# Reading an antibody interface with a bacterial XRE family regulator

The starting design is an antibody Fv, a pair of heavy and light variable domains, that sits against helices and loops of a bacterial XRE family transcriptional regulator. Every structure and binding outcome described here is computed, and none has been measured.

Target sequence: MSRELQNSPDILARAFGDVLRSVRKERGLSQEELGDESGYHRTYVSLLERGLKSPSLQTIFQLAHALNTPPSKLLADVEGVMREMTP

Starting design: VH: EVQLVQSGAEVKKPGESLKISCKGSGYIDDEGIMHWVRQAPGQRLEWMGSIFLGIGEPAYNQKFKDRFVFSLDTSVSTAYLQISSLKAEDTAVYYCARRFLSGFAYWGQGTTVTVSS VL: DIQMTQSPSSVSASVGDRVTITCSASQGISKYLNWYQQKPGKAPKLLIYHTTTLQSGVPSRFSGSGSGTDFTLTISSLQPEDFATYYCQYSYGSLYTFGGGTKLEIK

Predicted complex (target, then binder):
Amino acid sequence: MSRELQNSPDILARAFGDVLRSVRKERGLSQEELGDESGYHRTYVSLLERGLKSPSLQTIFQLAHALNTPPSKLLADVEGVMREMTP
Amino acid sequence: EVQLVQSGAEVKKPGESLKISCKGSGYIDDEGIMHWVRQAPGQRLEWMGSIFLGIGEPAYNQKFKDRFVFSLDTSVSTAYLQISSLKAEDTAVYYCARRFLSGFAYWGQGTTVTVSS
Amino acid sequence: DIQMTQSPSSVSASVGDRVTITCSASQGISKYLNWYQQKPGKAPKLLIYHTTTLQSGVPSRFSGSGSGTDFTLTISSLQPEDFATYYCQYSYGSLYTFGGGTKLEIK
């Protein structure tokens, strides 16, 4: 994996998507229910989880609130996943 | 600082139409929701509906699905409420509002609409 | 459709009083309940969201409680600036319903 890929927006978006899906499933929420809880459309939640969109800081806080988890924990998990994506 | 600035007061006659603007400034959540709320003189707040800013998909309270249209112009960070075939009972203050976390944390100043013969 | 019923419709109180306003939902709404304050000629101001959480800048004399169908807003020691109309609001997904309001008047 190239150094550019290690820190690219694609890797960050994929890692965020993986963490978001994992936490959502732990809470027993569908994508539509998470959208309802956070104030986002179900389609946007799907795009985030597939790594096809990158969330703003505000989006991270809205989703963390809806998932009843600290934004800091969500981001720490994202960092962990990113480290696993790089050799 | 997030601010919502609405277009000015309107005095109209029955049968006319109008278009209220709500322009956001400061930090804008491109994928969030803009809400529209009506308050007739001396009456309660009524949620009219909303529009998802990213997709542009409106959702209407069943009471307001006729004659009321929500739309966006993302190039100028502005949401619109259009009312056609105005009636006297459309006399009200119309607010735009933004959800942050779970509540409507940001409100426009309101647009007073008076519909009279 | 979910109906939100506030009581009382109005209340008279003095500065320093403890005031409680109630809001009932026609069916269970978990904790998806917000409270707003509105003064004449002004836009509503968010006080409390998700039943119990104070909005930033709201004085700690305001508190919310409840779950399911029955909710309360409490002002522990009424101040002159608290005379206003208070609204509850069900807030979930694309369904948003305001209560009828409770007008808090000076005695």

Residues are numbered sequentially along each chain, not by an antibody convention. The heavy chain supplies most of the interface. In CDR-H1, heavy Asp29 hydrogen bonds to target Tyr40, and heavy Glu31 forms a salt bridge with target Lys53. CDR-H2 gathers around target His41, while CDR-H3 reaches from the backbone of target Asp36 and Glu37 across to Gln58, Gln62 and His65. Light Tyr32 and Tyr92 meet the target's acidic patch at Asp36 and Glu37.

Each variant is compared with the baseline, the best design up to that point.

## Light Y32R

Light Tyr32, in CDR-L1, lies against target Glu37 and hydrogen bonds to it. What happens when arginine takes its place?

Predicted binding is about the same, and the starting design remains the baseline. Arg32 forms a salt bridge with Glu37. Elsewhere, light His50 gains contact with target His65, and heavy Asp29 stops resting on target Tyr40. The charges are complementary, but trading one polar interaction for another may bring little net gain in this setting.

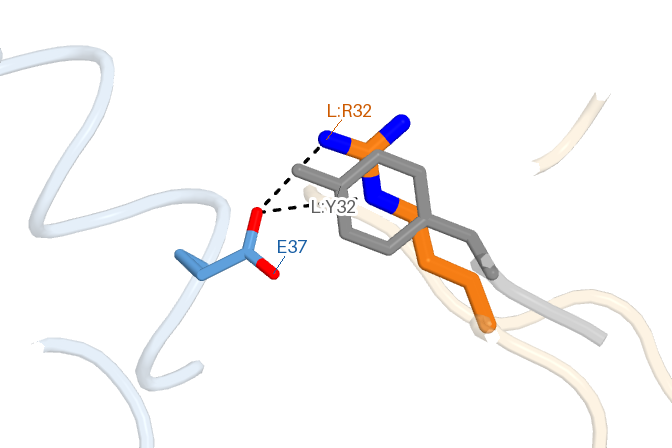
Light Y32R beside target Glu37, with the old side chain in gray, the new one in orange and the target in blue. Throughout, dashed lines are the polar contacts of just the one model drawn; only those that persist from model to model count as bonds in the text.

## Heavy G32N

Heavy Gly32, in CDR-H1, just grazes target Gly39 and Tyr40. How does the design fare with asparagine here?

The mutation is predicted to be severely damaging and is dropped. The variant has no reliable modelled placement on the target, so its contacts cannot be read. Glycine fits tight spaces and allows unusual backbone angles, so an added side chain may crowd the target or distort the antibody loop.

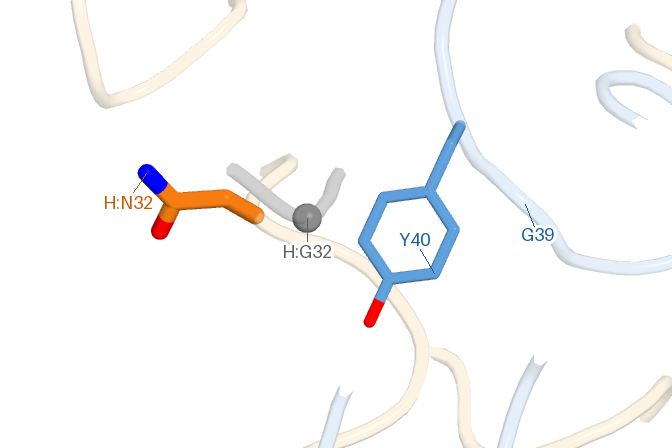
Heavy G32N laid onto the earlier design's pose, near target Gly39 and Tyr40.

## Light S94R

Light Ser94, in CDR-L3, has no consistent contact with the target. Does changing it to arginine matter?

The variant is expected to be a stronger binder and becomes the baseline. Arg94 only brushes target His41, which hardly explains the gain. One possibility is that its positive charge suits the acidic target surface around Asp36 and Glu37, even without a direct salt bridge.

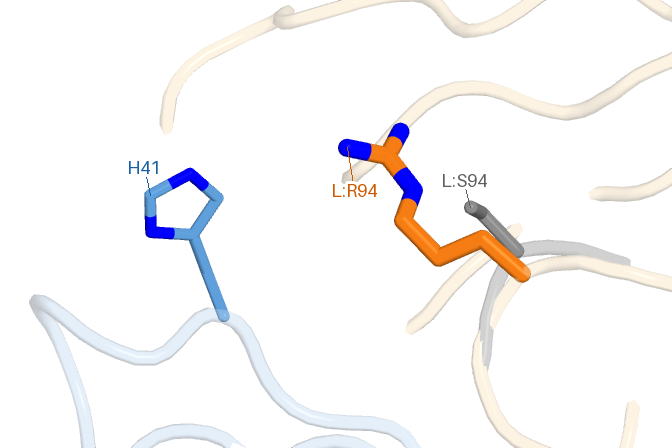
Light S94R shown with target His41.

## Heavy I33Q

Heavy Ile33, in CDR-H1, makes glancing contact with target Gly39. What does glutamine do in its place?

Predicted binding is stronger, and the mutation joins light S94R in the baseline. Gln33 hydrogen bonds to the backbone of Gly39. A glycine in a target loop offers little to a hydrophobic side chain but leaves its polar backbone accessible, so the amide probably finds a partner that isoleucine cannot use.

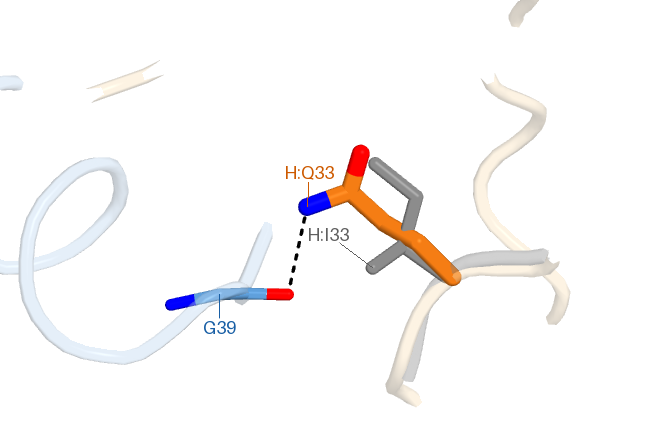
Heavy I33Q shown with target Gly39.

## Heavy F100H

In CDR-H3, heavy Phe100 rests against target Gln58. How does histidine, a smaller and more polar ring, compare?

It scores level with the baseline, so phenylalanine stays. His100 only skims target Gln58 and Gln62. Heavy Leu101 loses its packing against Gln62, while heavy Ile55 picks up target Thr43. Either these shifts offset one another or the phenyl ring's contact is worth little.

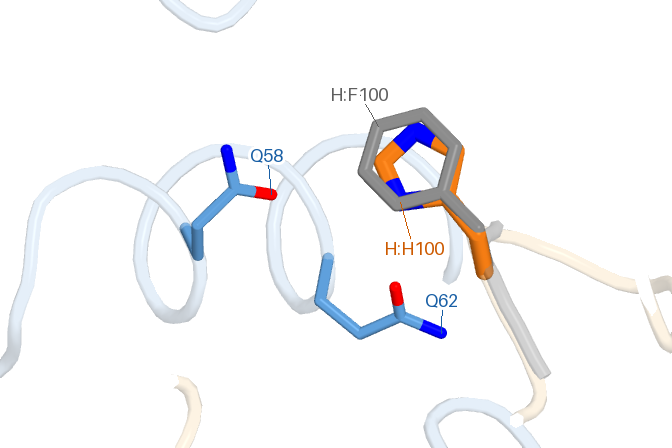
Heavy F100H shown with target Gln58 and Gln62.

## Heavy L101V + light G93S

Heavy Leu101, in CDR-H3, lies against target Gln62 and His65, and its backbone hydrogen bonds to Gln62. Light Gly93, in CDR-L3, scarcely reaches target Asp36. What follows when they become valine and serine, respectively?

This variant is less likely to bind, by the model, and neither mutation is kept. Val101 retains the backbone bond and the His65 contact but no longer packs against Gln62. Ser93 touches and hydrogen bonds to Asp36, and light Tyr92 gains a hydrogen bond to target Glu37. Meanwhile, heavy Phe100 loses contact with target Gln58, as does light Tyr49 with His65. Looser packing around the shorter valine may outweigh the new bonds, although the effects of the two mutations cannot be separated.

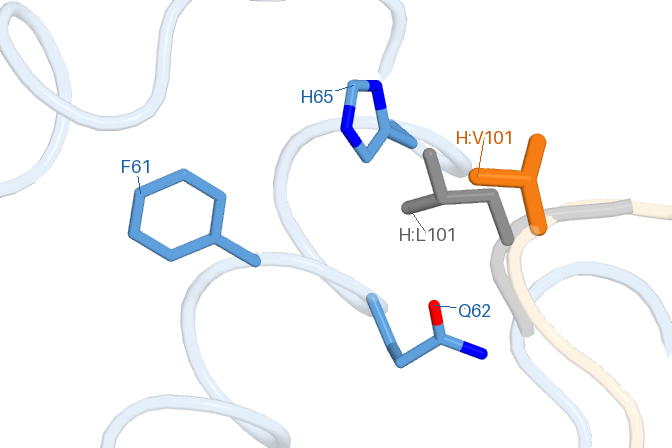
Heavy L101V shown with target Phe61, Gln62 and His65.

## Heavy D29E + heavy F100G

Heavy Asp29 hydrogen bonds to target Tyr40 and sits against both Tyr40 and Gln58. Heavy Phe100 also touches Gln58. What is the effect of lengthening the first to glutamate and cutting the second back to glycine?

The pair is predicted to be tolerated, with no gain, and the baseline stands. Glu29 has no stable target contact, Gly100 is only marginally near target Gln58 and Gln62, and heavy Leu101 loses its backbone bond to Gln62. Heavy Arg99, however, settles against target Ser38 and Gly39. That may compensate, but the contacts do not fully explain why so much can be lost at no evident cost.

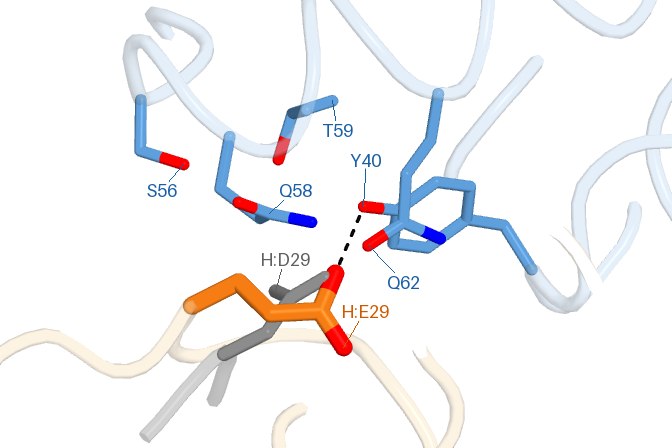
Heavy D29E shown with target Tyr40, Ser56, Gln58, Thr59 and Gln62.

## Heavy L101M

Heavy Leu101 holds its backbone bond to target Gln62 and packs against Gln62 and His65. How does methionine, also hydrophobic but longer and unbranched, perform?

Predicted binding is weaker, so leucine remains. Met101 keeps the backbone bond and the His65 contact and reaches target Phe61, but gives up packing against Gln62. Light Tyr49 also loses touch with His65. Hydrophobic character alone seems insufficient: a flexible chain may fit this helix surface less snugly and cost more to hold in place.

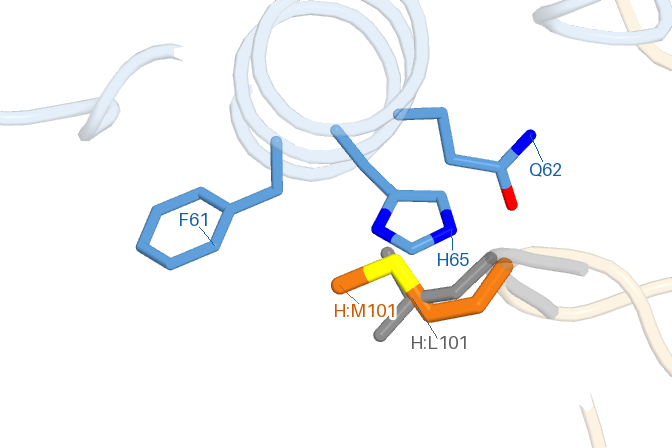
Heavy L101M shown with target Phe61, Gln62 and His65.

## Light Y32T

In the current baseline, light Tyr32 makes only faint contact with target Glu37. Does the much smaller threonine change the prediction?

The variant is about as likely to bind, by the model, and is not adopted. Thr32 likewise just grazes Glu37. Light His50 gains contact with target His65, while packing is lost between heavy Leu101 and target Gln62 and between light Tyr92 and Glu37. The tyrosine ring at light position 32 appears to contribute little at this stage.

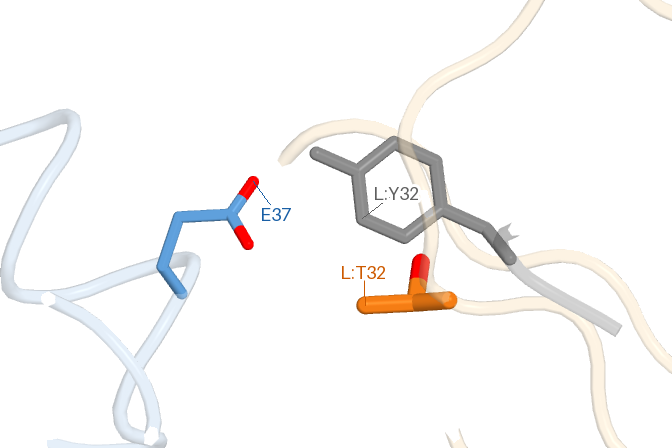
Light Y32T shown with target Glu37.

## Heavy L101K

Heavy Leu101 presents a nonpolar side chain to target Gln62 and His65. What if it becomes lysine, a long chain with a charged tip?

The variant scores below the baseline and is set aside. Lys101 preserves the backbone bond to Gln62 and still lies against His65, but it loses the Gln62 packing and forms no salt bridge. A flexible chain with an unpaired charge is probably a poor substitute for leucine's compact surface.

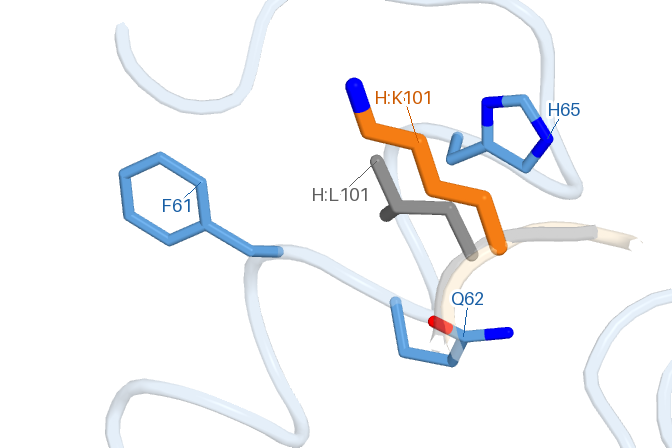
Heavy L101K shown with target Phe61, Gln62 and His65.

## Light Y92F

Light Tyr92, in CDR-L3, leans on target Glu37. What comes of removing its hydroxyl to make phenylalanine?

Predicted binding is essentially unchanged, and the baseline keeps tyrosine. Phe92 still leans on Glu37, and heavy Leu101 gains contact with target Phe61. This suggests that the ring is enough for the contact and the hydroxyl is dispensable.

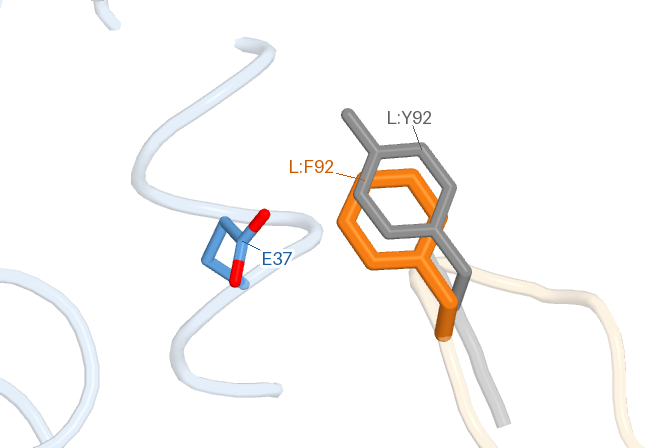
Light Y92F shown with target Glu37.

## Heavy L101F + heavy S102T

Heavy Leu101 contacts target Gln62 and His65, while its CDR-H3 neighbor, heavy Ser102, now only brushes His65. How does the design respond to phenylalanine at 101 and threonine at 102?

The combination is predicted to be advantageous, and both mutations enter the baseline. Phe101 spans target Phe61, Gln62 and His65 while keeping the backbone bond to Gln62. Thr102 makes no lasting target contact, and light Tyr49 loses its contact with His65.

A broad, rigid ring plausibly covers this helix face in a way that valine, methionine and lysine do not, reaching Phe61 without giving up Gln62. Still, neither mutation is tested alone, and threonine could help by shaping the loop.

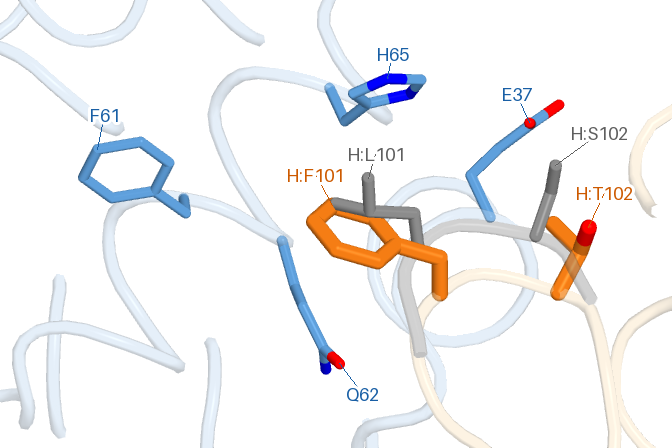
Heavy L101F + heavy S102T shown with target Glu37, Phe61, Gln62 and His65.

## Light Y32R on the current baseline

In this baseline, light Tyr32 rests on target Glu37 and hydrogen bonds to it, as in the starting design. What does arginine do here now?

This time the variant is expected to be a stronger binder, and it becomes the baseline. Arg32 again forms a salt bridge with Glu37, now with no contacts gained or lost elsewhere. The mutations adopted in between may let the charge pair form without disturbing the rest of the interface. A mutation that is neutral in one background can therefore be favored in another.

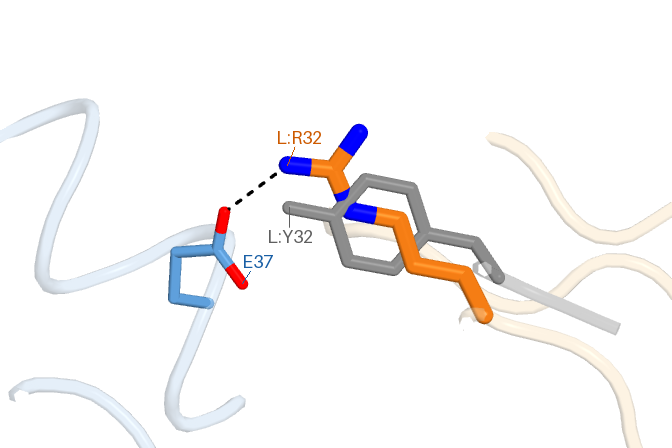
Light Y32R shown with target Glu37.

## Heavy F100L + light R32W

Heavy Phe100 lies against target Gln58, and light Arg32 pairs with target Glu37. What is the result of placing leucine at the first site and tryptophan at the second?

Together they are predicted to be damaging, and the baseline is retained. Leu100 makes only slight contact with target Gln58 and Gln62. Trp32 rests on Glu37 but cannot form a salt bridge. Because other replacements of heavy Phe100 are tolerated, the lost charge pair is the likelier cause, though this variant does not isolate it.

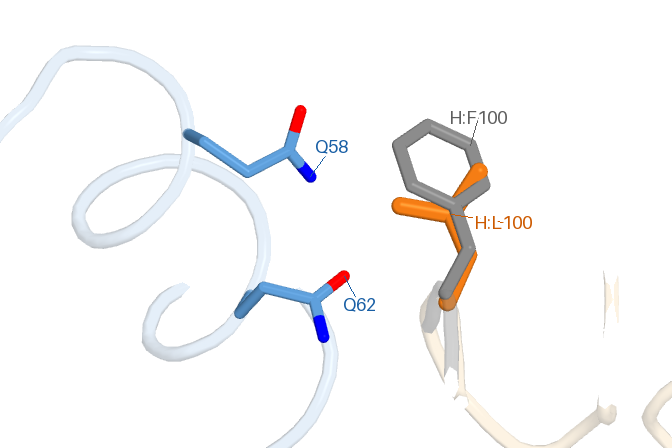
Heavy F100L shown with target Gln58 and Gln62.

## Heavy Y27K

In the baseline, heavy Tyr27 of CDR-H1 hydrogen bonds to target Ser56 and Gln58 and also packs against Gln58. How does lysine compare?

The variant scores about even with the baseline and is not carried forward. Lys27 finds no steady partner on the target, while light Arg94 gains a hydrogen bond to target His41. That bond may offset the loss, or the tyrosine's bonds may be worth little more than those it could make with water.

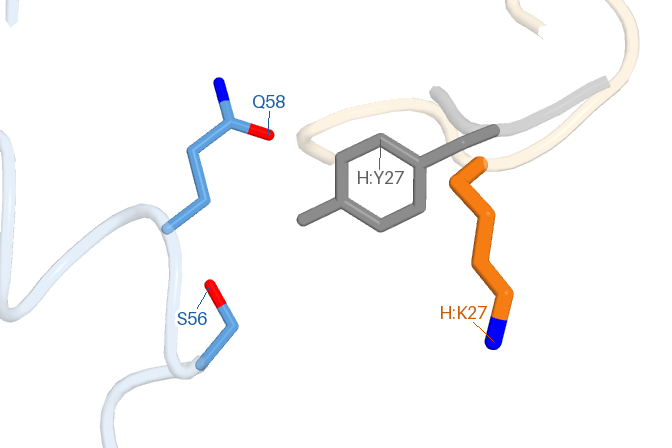
Heavy Y27K shown with target Ser56 and Gln58.

## Heavy I55V

Heavy Ile55, in CDR-H2, sits against target His41. What happens when it is trimmed to valine?

The mutation is predicted to be neutral, so isoleucine stays. Val55 maintains contact with His41 and also touches target Thr43. Either branched hydrophobic side chain seems to serve here.

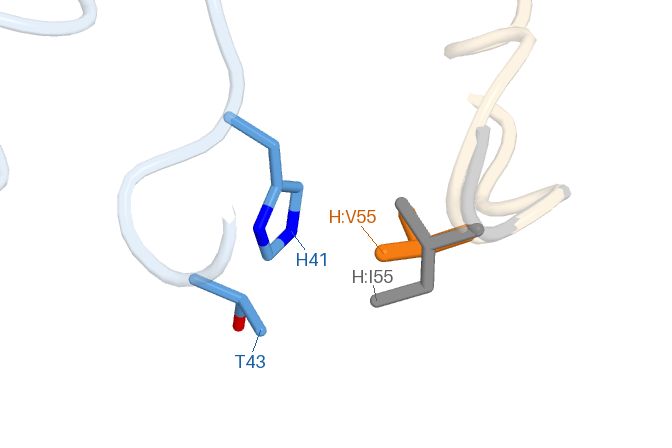
Heavy I55V shown with target His41 and Thr43.

## The final design

The best design overall carries heavy I33Q + L101F + S102T and light Y32R + S94R. Its predicted binding is far stronger than that of the starting design, and its interface is modelled with confidence.

Final design: VH: EVQLVQSGAEVKKPGESLKISCKGSGYIDDEGQMHWVRQAPGQRLEWMGSIFLGIGEPAYNQKFKDRFVFSLDTSVSTAYLQISSLKAEDTAVYYCARRFFTGFAYWGQGTTVTVSS VL: DIQMTQSPSSVSASVGDRVTITCSASQGISKRLNWYQQKPGKAPKLLIYHTTTLQSGVPSRFSGSGSGTDFTLTISSLQPEDFATYYCQYSYGRLYTFGGGTKLEIK

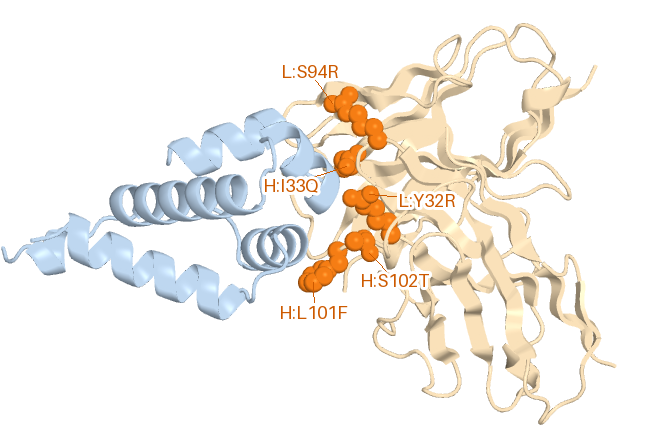
The whole final complex, with the target in pale blue, the binder in pale orange and the side chains that differ from the start as orange spheres.

## What this target wants from a binder

On the target helix bearing Phe61, Gln62 and His65, the predictions favor a broad aromatic side chain: phenylalanine at heavy 101, tested together with threonine at heavy 102. At the target's Gly39 loop, they favor glutamine at heavy 33 to hydrogen bond with the backbone. They also favor arginine at light 94, for reasons the contacts leave unclear, and at light 32, where pairing with target Glu37 helps once the other adopted mutations are present.

The rest of the modelled interface includes heavy Glu31 paired with target Lys53, heavy Phe52 and Glu57 around target His41, and heavy Arg99 bonded to the backbone of target Glu37. These positions are never varied, so their requirements are untested. Heavy 27, 29, 55 and 100 and light 92 each accept a replacement in at least one variant, showing that a visible contact need not be essential.

The predictions argue for keeping glycine at heavy 32, where asparagine is highly disruptive. They disfavor flexible methionine or charged lysine at heavy 101. With less certainty, because each comes with a second mutation, they also disfavor the shorter valine there and trading the salt bridge at light 32 for the bulk of tryptophan.